Antibody swaps against a Methanomicrobiales plasmid stabilisation system protein

The target was a plasmid stabilisation system protein from Methanomicrobiales. Its site was a mostly helical surface where charged and hydrophobic side chains lay close together.

Target sequence: MRYTLIYSKRAQRKLKRLPEEAAARIVRALELLAEEEYPHLQVKRLTNLPLFSLRVGTHRVILAFEHRQLVIMAVALDHRKNAYDNL

Starting antibody Fv: VH: QVQLVQSGAEVKKPGASVKVSCKASGYSLIRFALNWVRQAPGQGLEWMGDISPENGQTQYDKKFQGRVTMTRDTSISTAYMELSRLRSDDTAVYYCARNYYLAVLRFSLHVWGQGTTVTVSS VL: DIQMTQSPSFLSASVGDRVTITCRASQGIDDDLAWYQQKPEKAPKRLIYASSKLQSGVPSRFSGSGSGTEFTLTISSLQPEDFATYYCQQNDSSPWTFGQGTKLEIK

Binder residues carry H: for the heavy chain or L: for the light chain, target residues have no prefix, and numbering is sequential along each chain. The site comprised Tyr7 on a strand and much of the stretch from Gln12 to Glu31. All structures and binding effects described here were computed, not measured in a laboratory. Each variant was made from, and compared with, the best design so far, called the template.

The first variant, H:Arg31Asp + H:Phe107His, was predicted to diminish binding. In CDR-H1, H:Arg31 had formed a salt bridge with Glu31 while lying against the like-charged Arg28, and in CDR-H3, H:Phe107 had rested on Glu20. The variant could not be placed reliably, and neither swap could be blamed alone.

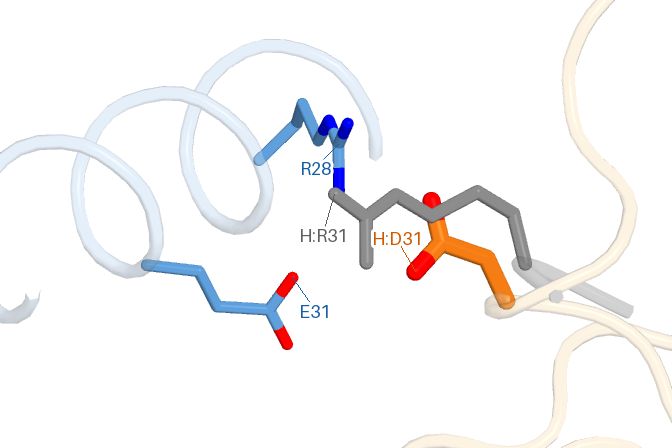
H:Arg31Asp near Arg28 and Glu31, with the old side chain gray, the new one orange and target residues blue. Each close-up shows one of several predicted models, with close polar atoms joined by dashes; the text goes by what most predictions agree on, which may be fewer bonds.

With H:Arg31Asp + H:Phe107Leu, predicted affinity also decreased. Aspartate might seem a good partner for Arg28, but it would also face the negative Glu31. No dependable pose emerged to check that idea or to show whether leucine reached Glu20.

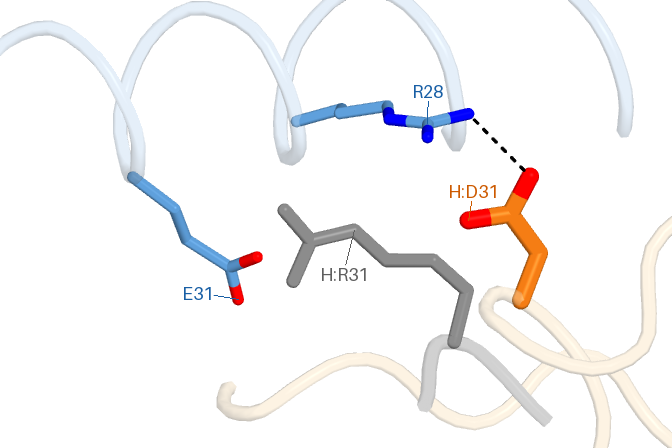
H:Arg31Asp beside the target's Arg28 and Glu31.

H:Tyr100His, in CDR-H3, weakened the modelled interaction. The tyrosine had lain across Glu20 and Ala24. Histidine's contacts were uncertain, but its smaller, more polar ring may have covered that surface less well.

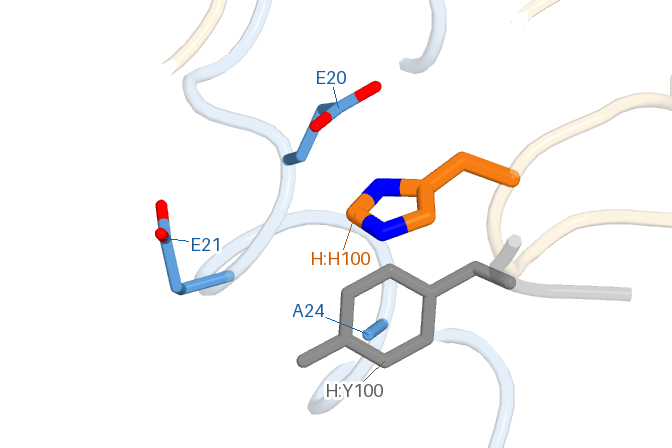
H:Tyr100His with Glu20, Glu21 and Ala24.

H:Arg31Leu + H:Phe107Ser left predicted affinity about the same and was not kept. Leucine still touched Arg28, without the charge repulsion or the Glu31 salt bridge, while serine replaced ring packing with a hydrogen bond to Glu20. L:Lys53 also gained hydrogen bonds to the backbones of Lys16 and Leu18. Gains and losses may have cancelled.

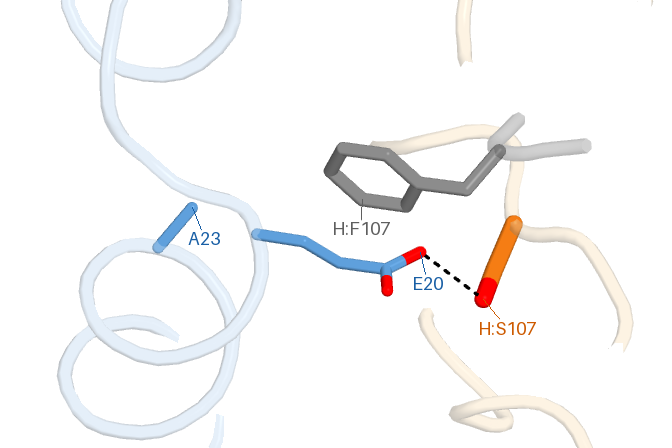
H:Phe107Ser beside Glu20 and Ala23.

Predicted affinity decreased with H:Tyr100Lys. Lysine could in principle pair with Glu20, but no clear binding arrangement appeared. A flexible, charged chain was probably a poor substitute for a ring lying over Glu20 and Ala24.

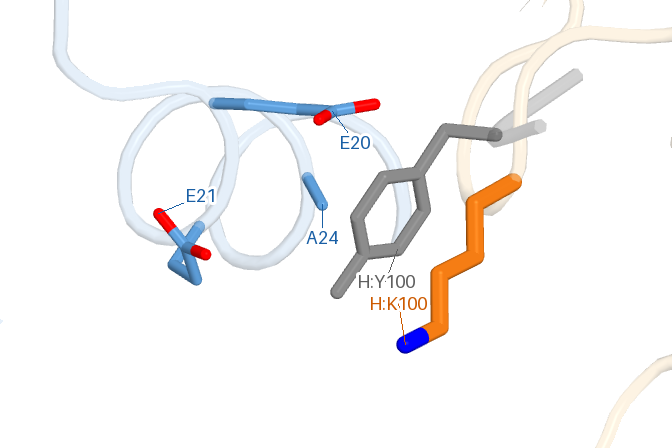
H:Tyr100Lys near Glu20, Glu21 and Ala24.

H:Tyr100Ile + H:Phe107Leu made the modelled interaction weaker. Both rings that had touched Glu20 became smaller aliphatic groups, and the pose became uncertain, suggesting that hydrophobicity alone was not enough for this pair.

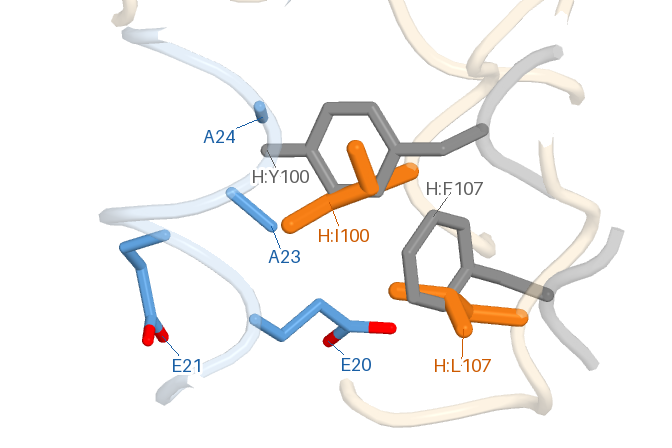
H:Tyr100Ile + H:Phe107Leu with Glu20, Glu21, Ala23 and Ala24.

H:Phe107Asn was predicted to diminish binding. A short amide offered less surface than the ring that had met Glu20, and there was no trustworthy pose to show a compensating hydrogen bond.

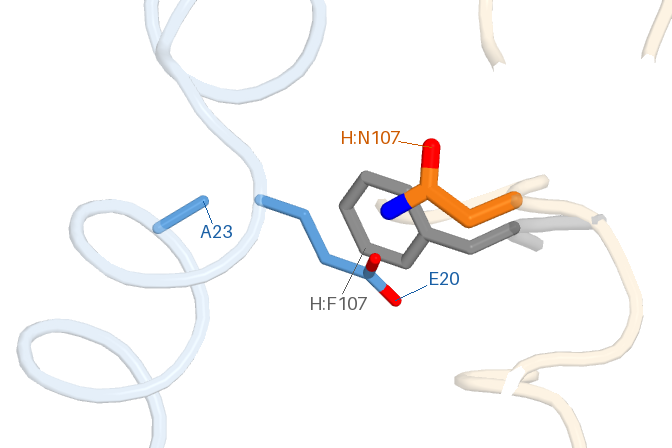
H:Phe107Asn next to Glu20 and Ala23.

H:Glu54Asn, in CDR-H2, left the modelled interaction essentially unchanged. Neither side chain made a consistent target contact, which probably explained the indifference. The template stayed as it was.

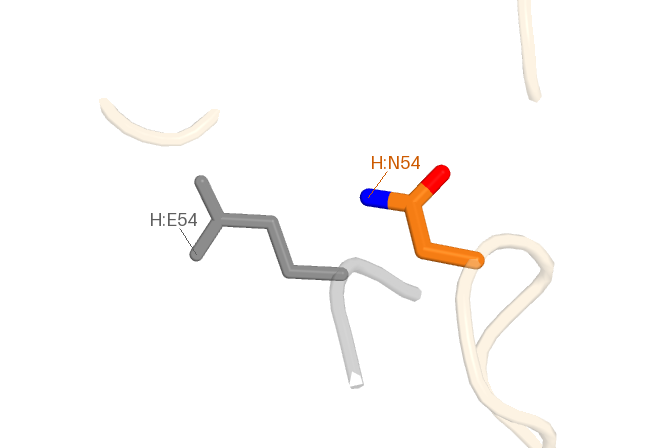
H:Glu54Asn, with no target residue close enough to draw.

With H:Phe107Met, predicted affinity decreased. The new contacts could not be assigned, but methionine, though hydrophobic, lacked the flat, rigid face that phenylalanine had presented to Glu20.

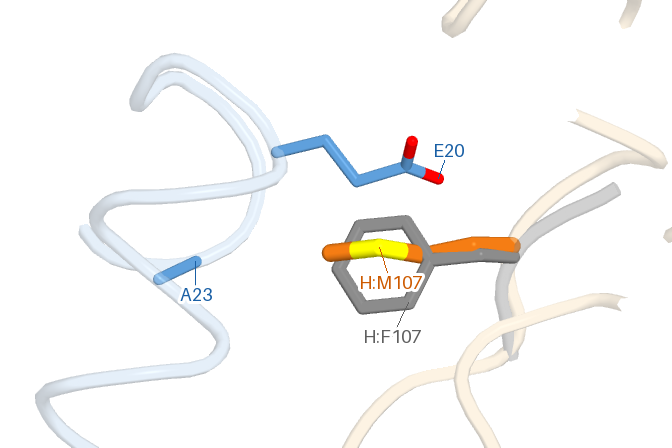
H:Phe107Met near Glu20 and Ala23.

The modelled interaction got weaker with H:Tyr100Asn. The complex was poorly defined, perhaps because asparagine was too short and polar to span Glu20 and Ala24 as tyrosine had.

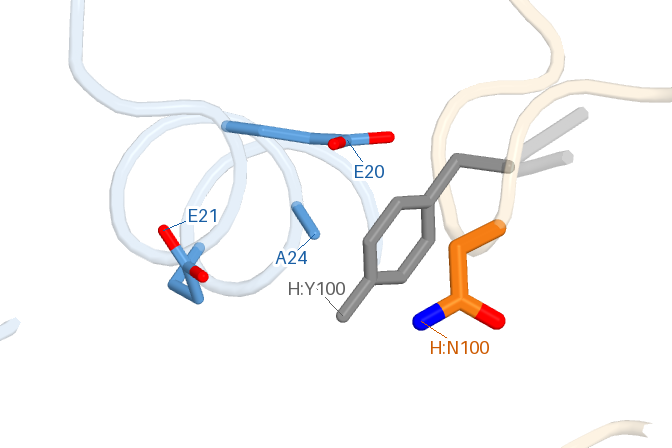
H:Tyr100Asn alongside Glu20, Glu21 and Ala24.

H:Leu105His, in CDR-H3, was predicted to diminish binding. Leucine had nestled against Leu15 and Lys16. Histidine found no settled position, and its polar ring plausibly suited Leu15 and the hydrocarbon stem of Lys16 less well.

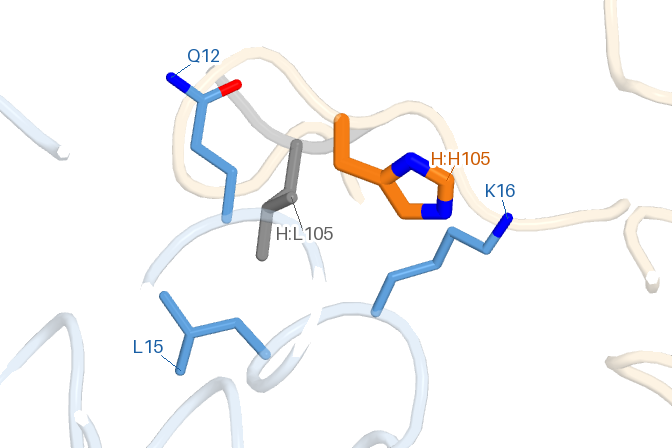
H:Leu105His with Gln12, Leu15 and Lys16.

H:Arg31Tyr + L:Asp31Glu increased predicted affinity and became the template. Tyrosine lay against Arg28 without a competing positive charge, though the Glu31 salt bridge was lost. In CDR-L1, L:Asp31 had paired with Lys16, whereas the longer glutamate paired with Arg17. Either change, or both, could have supplied the gain.

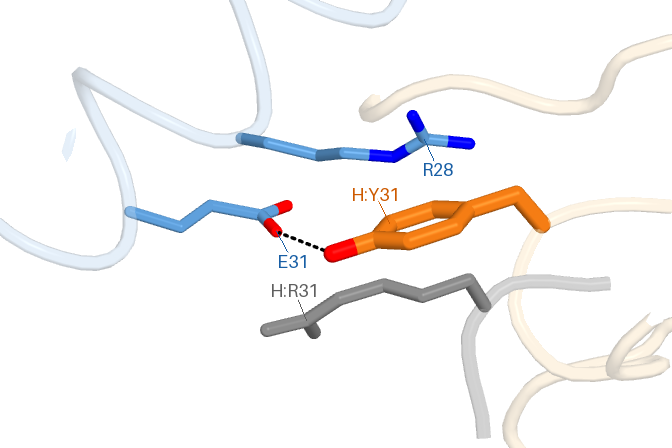
H:Arg31Tyr beside Arg28 and Glu31.

H:Ala103Leu made the modelled interaction much weaker than the new template's. This CDR-H3 alanine had sat against Tyr7. With leucine the antibody had no convincing placement, suggesting little room for extra bulk there.

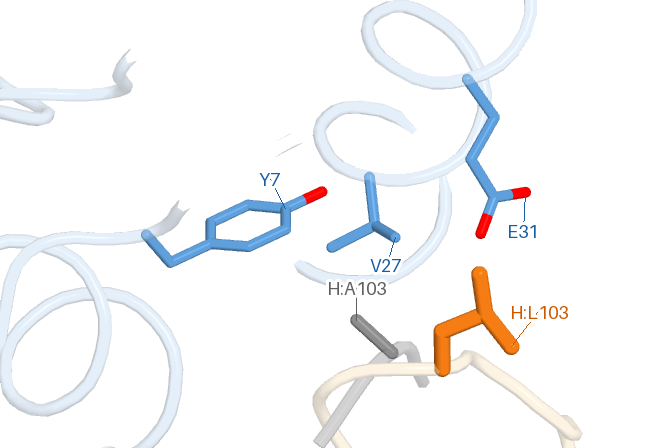
H:Ala103Leu near Tyr7, Val27 and Glu31.

Predicted affinity decreased sharply with H:Tyr31Arg + H:Phe107Arg. The swaps removed one ring from Arg28 and another from Lys16 and Glu20. The resulting geometry was unclear, but either arginine could have been repelled by a basic neighbour on the target.

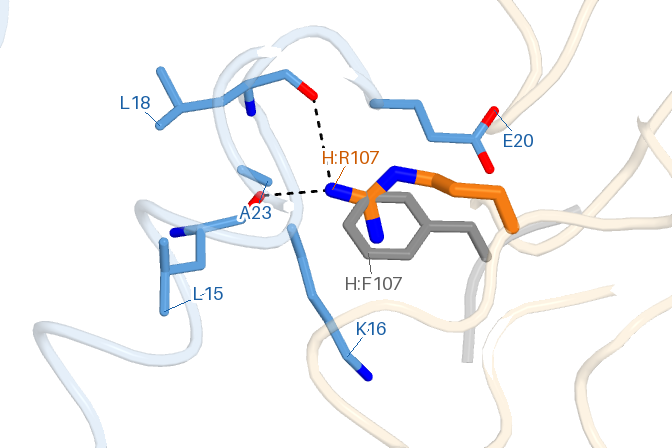
H:Phe107Arg among Leu15, Lys16, Leu18, Glu20 and Ala23.

H:Tyr100Ser was predicted to diminish binding greatly. Serine kept a hydroxyl but gave up the ring that covered Glu20 and Ala24, and no reliable pose remained. Like the earlier swaps here, this pointed to a need for tyrosine's broad surface.

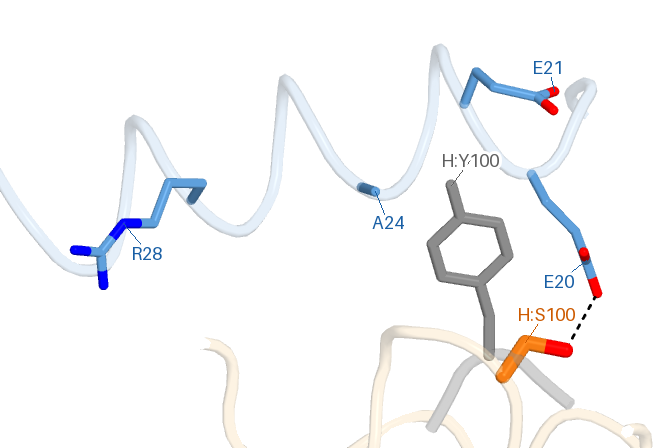
H:Tyr100Ser with Glu20, Glu21, Ala24 and Arg28.

H:His110Asp, in CDR-H3, was predicted to boost binding and was carried forward. Histidine had only grazed Glu20, and aspartate put a negative charge near that same acidic residue. This would normally be unfavorable, so the contacts did not explain the gain.

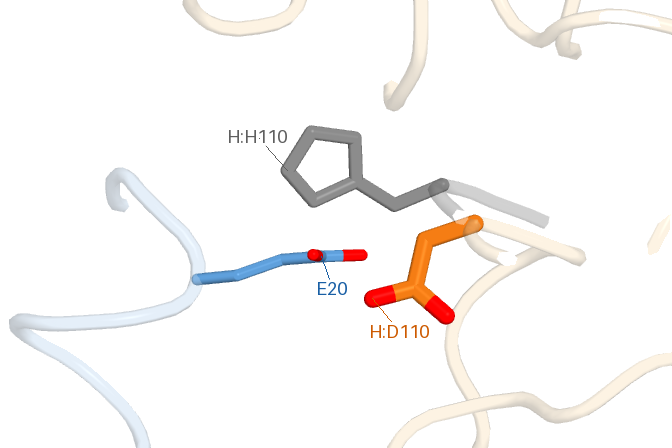
H:His110Asp next to Glu20.

With H:Leu102Asp, the modelled interaction got far weaker. This CDR-H3 leucine had covered the hydrophobic patch of Ala23, Ala24 and Val27. The variant could not be positioned with confidence, probably because burying a carboxylate there would cost it its water without offering a partner.

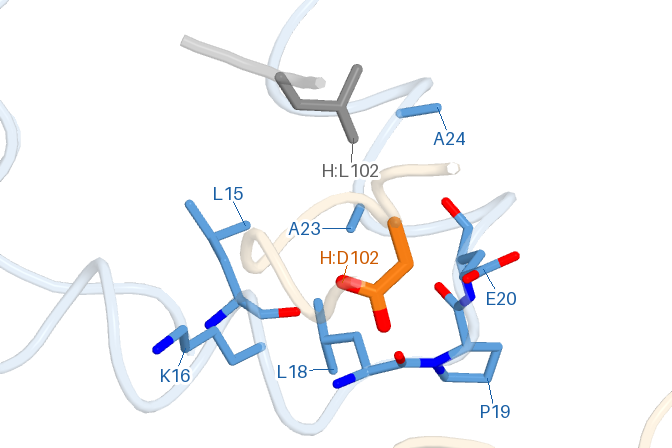
H:Leu102Asp laid onto the template's pose, with Leu15, Lys16, Leu18, Pro19, Glu20, Ala23 and Ala24.

The framework swap L:Tyr49Lys strengthened the modelled interaction and was kept. Tyrosine had leaned on Pro19 and Glu20 and hydrogen-bonded to the Glu20 backbone. Lysine stayed against Glu20, formed a salt bridge with it and hydrogen-bonded to the Leu18 backbone instead. Packing also appeared between H:Val104 and Tyr7, H:Phe107 and Leu15, and L:Ala50 and Arg17, so both charge pairing and a closer overall fit may have helped.

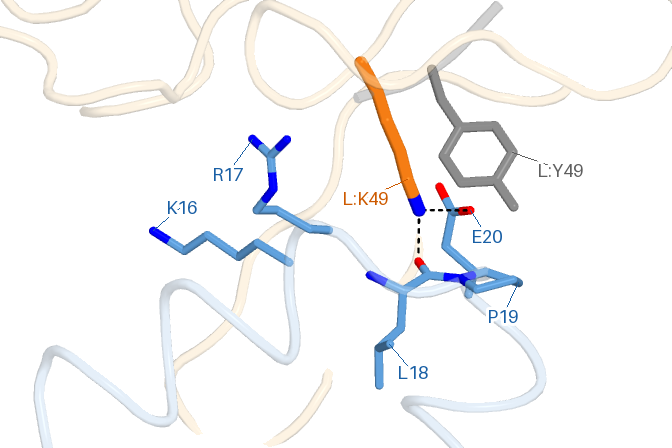
L:Tyr49Lys with Lys16, Arg17, Leu18, Pro19 and Glu20.

The best design overall carried H:Arg31Tyr + H:His110Asp + L:Asp31Glu + L:Tyr49Lys. Its modelled interaction was far stronger than the starting design's, although the interface was predicted with only moderate confidence.

Final sequence: VH: QVQLVQSGAEVKKPGASVKVSCKASGYSLIYFALNWVRQAPGQGLEWMGDISPENGQTQYDKKFQGRVTMTRDTSISTAYMELSRLRSDDTAVYYCARNYYLAVLRFSLDVWGQGTTVTVSS VL: DIQMTQSPSFLSASVGDRVTITCRASQGIDEDLAWYQQKPEKAPKRLIKASSKLQSGVPSRFSGSGSGTEFTLTISSLQPEDFATYYCQQNDSSPWTFGQGTKLEIK

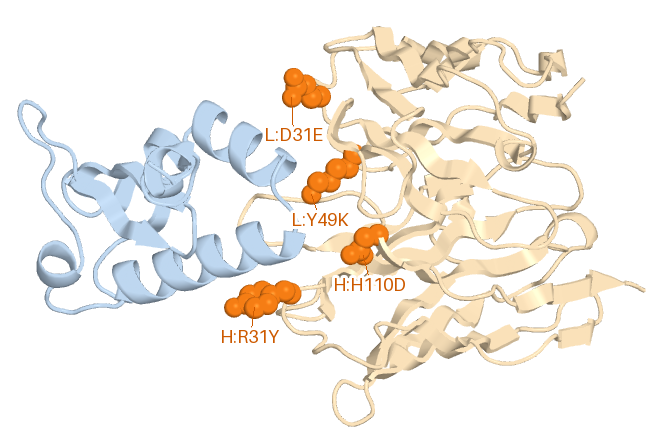
The whole final complex, with the target pale blue, the binder pale orange and side chains that differ from the start as orange spheres.

The predictions favored a hydrophobic CDR-H3 against this target: tyrosine at H:100 over Glu20 and Ala24, leucine at H:102 on Ala23, Ala24 and Val27, a small alanine at H:103 beside Tyr7, and leucine at H:105 against Gln12, Leu15 and Lys16. H:Val104, never varied, met Tyr7 and Gln12. Phenylalanine at H:107 spanned Leu15, Lys16, Glu20 and Ala23, though serine was tolerated there alongside H:Arg31Leu.

From the light chain, they favored complementary charges, with L:Arg46 and L:Lys49 at Glu20, L:Asp32 at Lys16 and L:Glu31 at Arg17. Aspartate was preferred to histidine at H:110 for no evident reason. H:Tyr31 and L:Glu31 were favored only as a pair, and H:Tyr31 was not among the final contacts. The changes to avoid, by these predictions, were replacing H:Tyr100, adding bulk at H:103, putting polar or charged groups at H:102 or H:105, and most swaps of H:Phe107.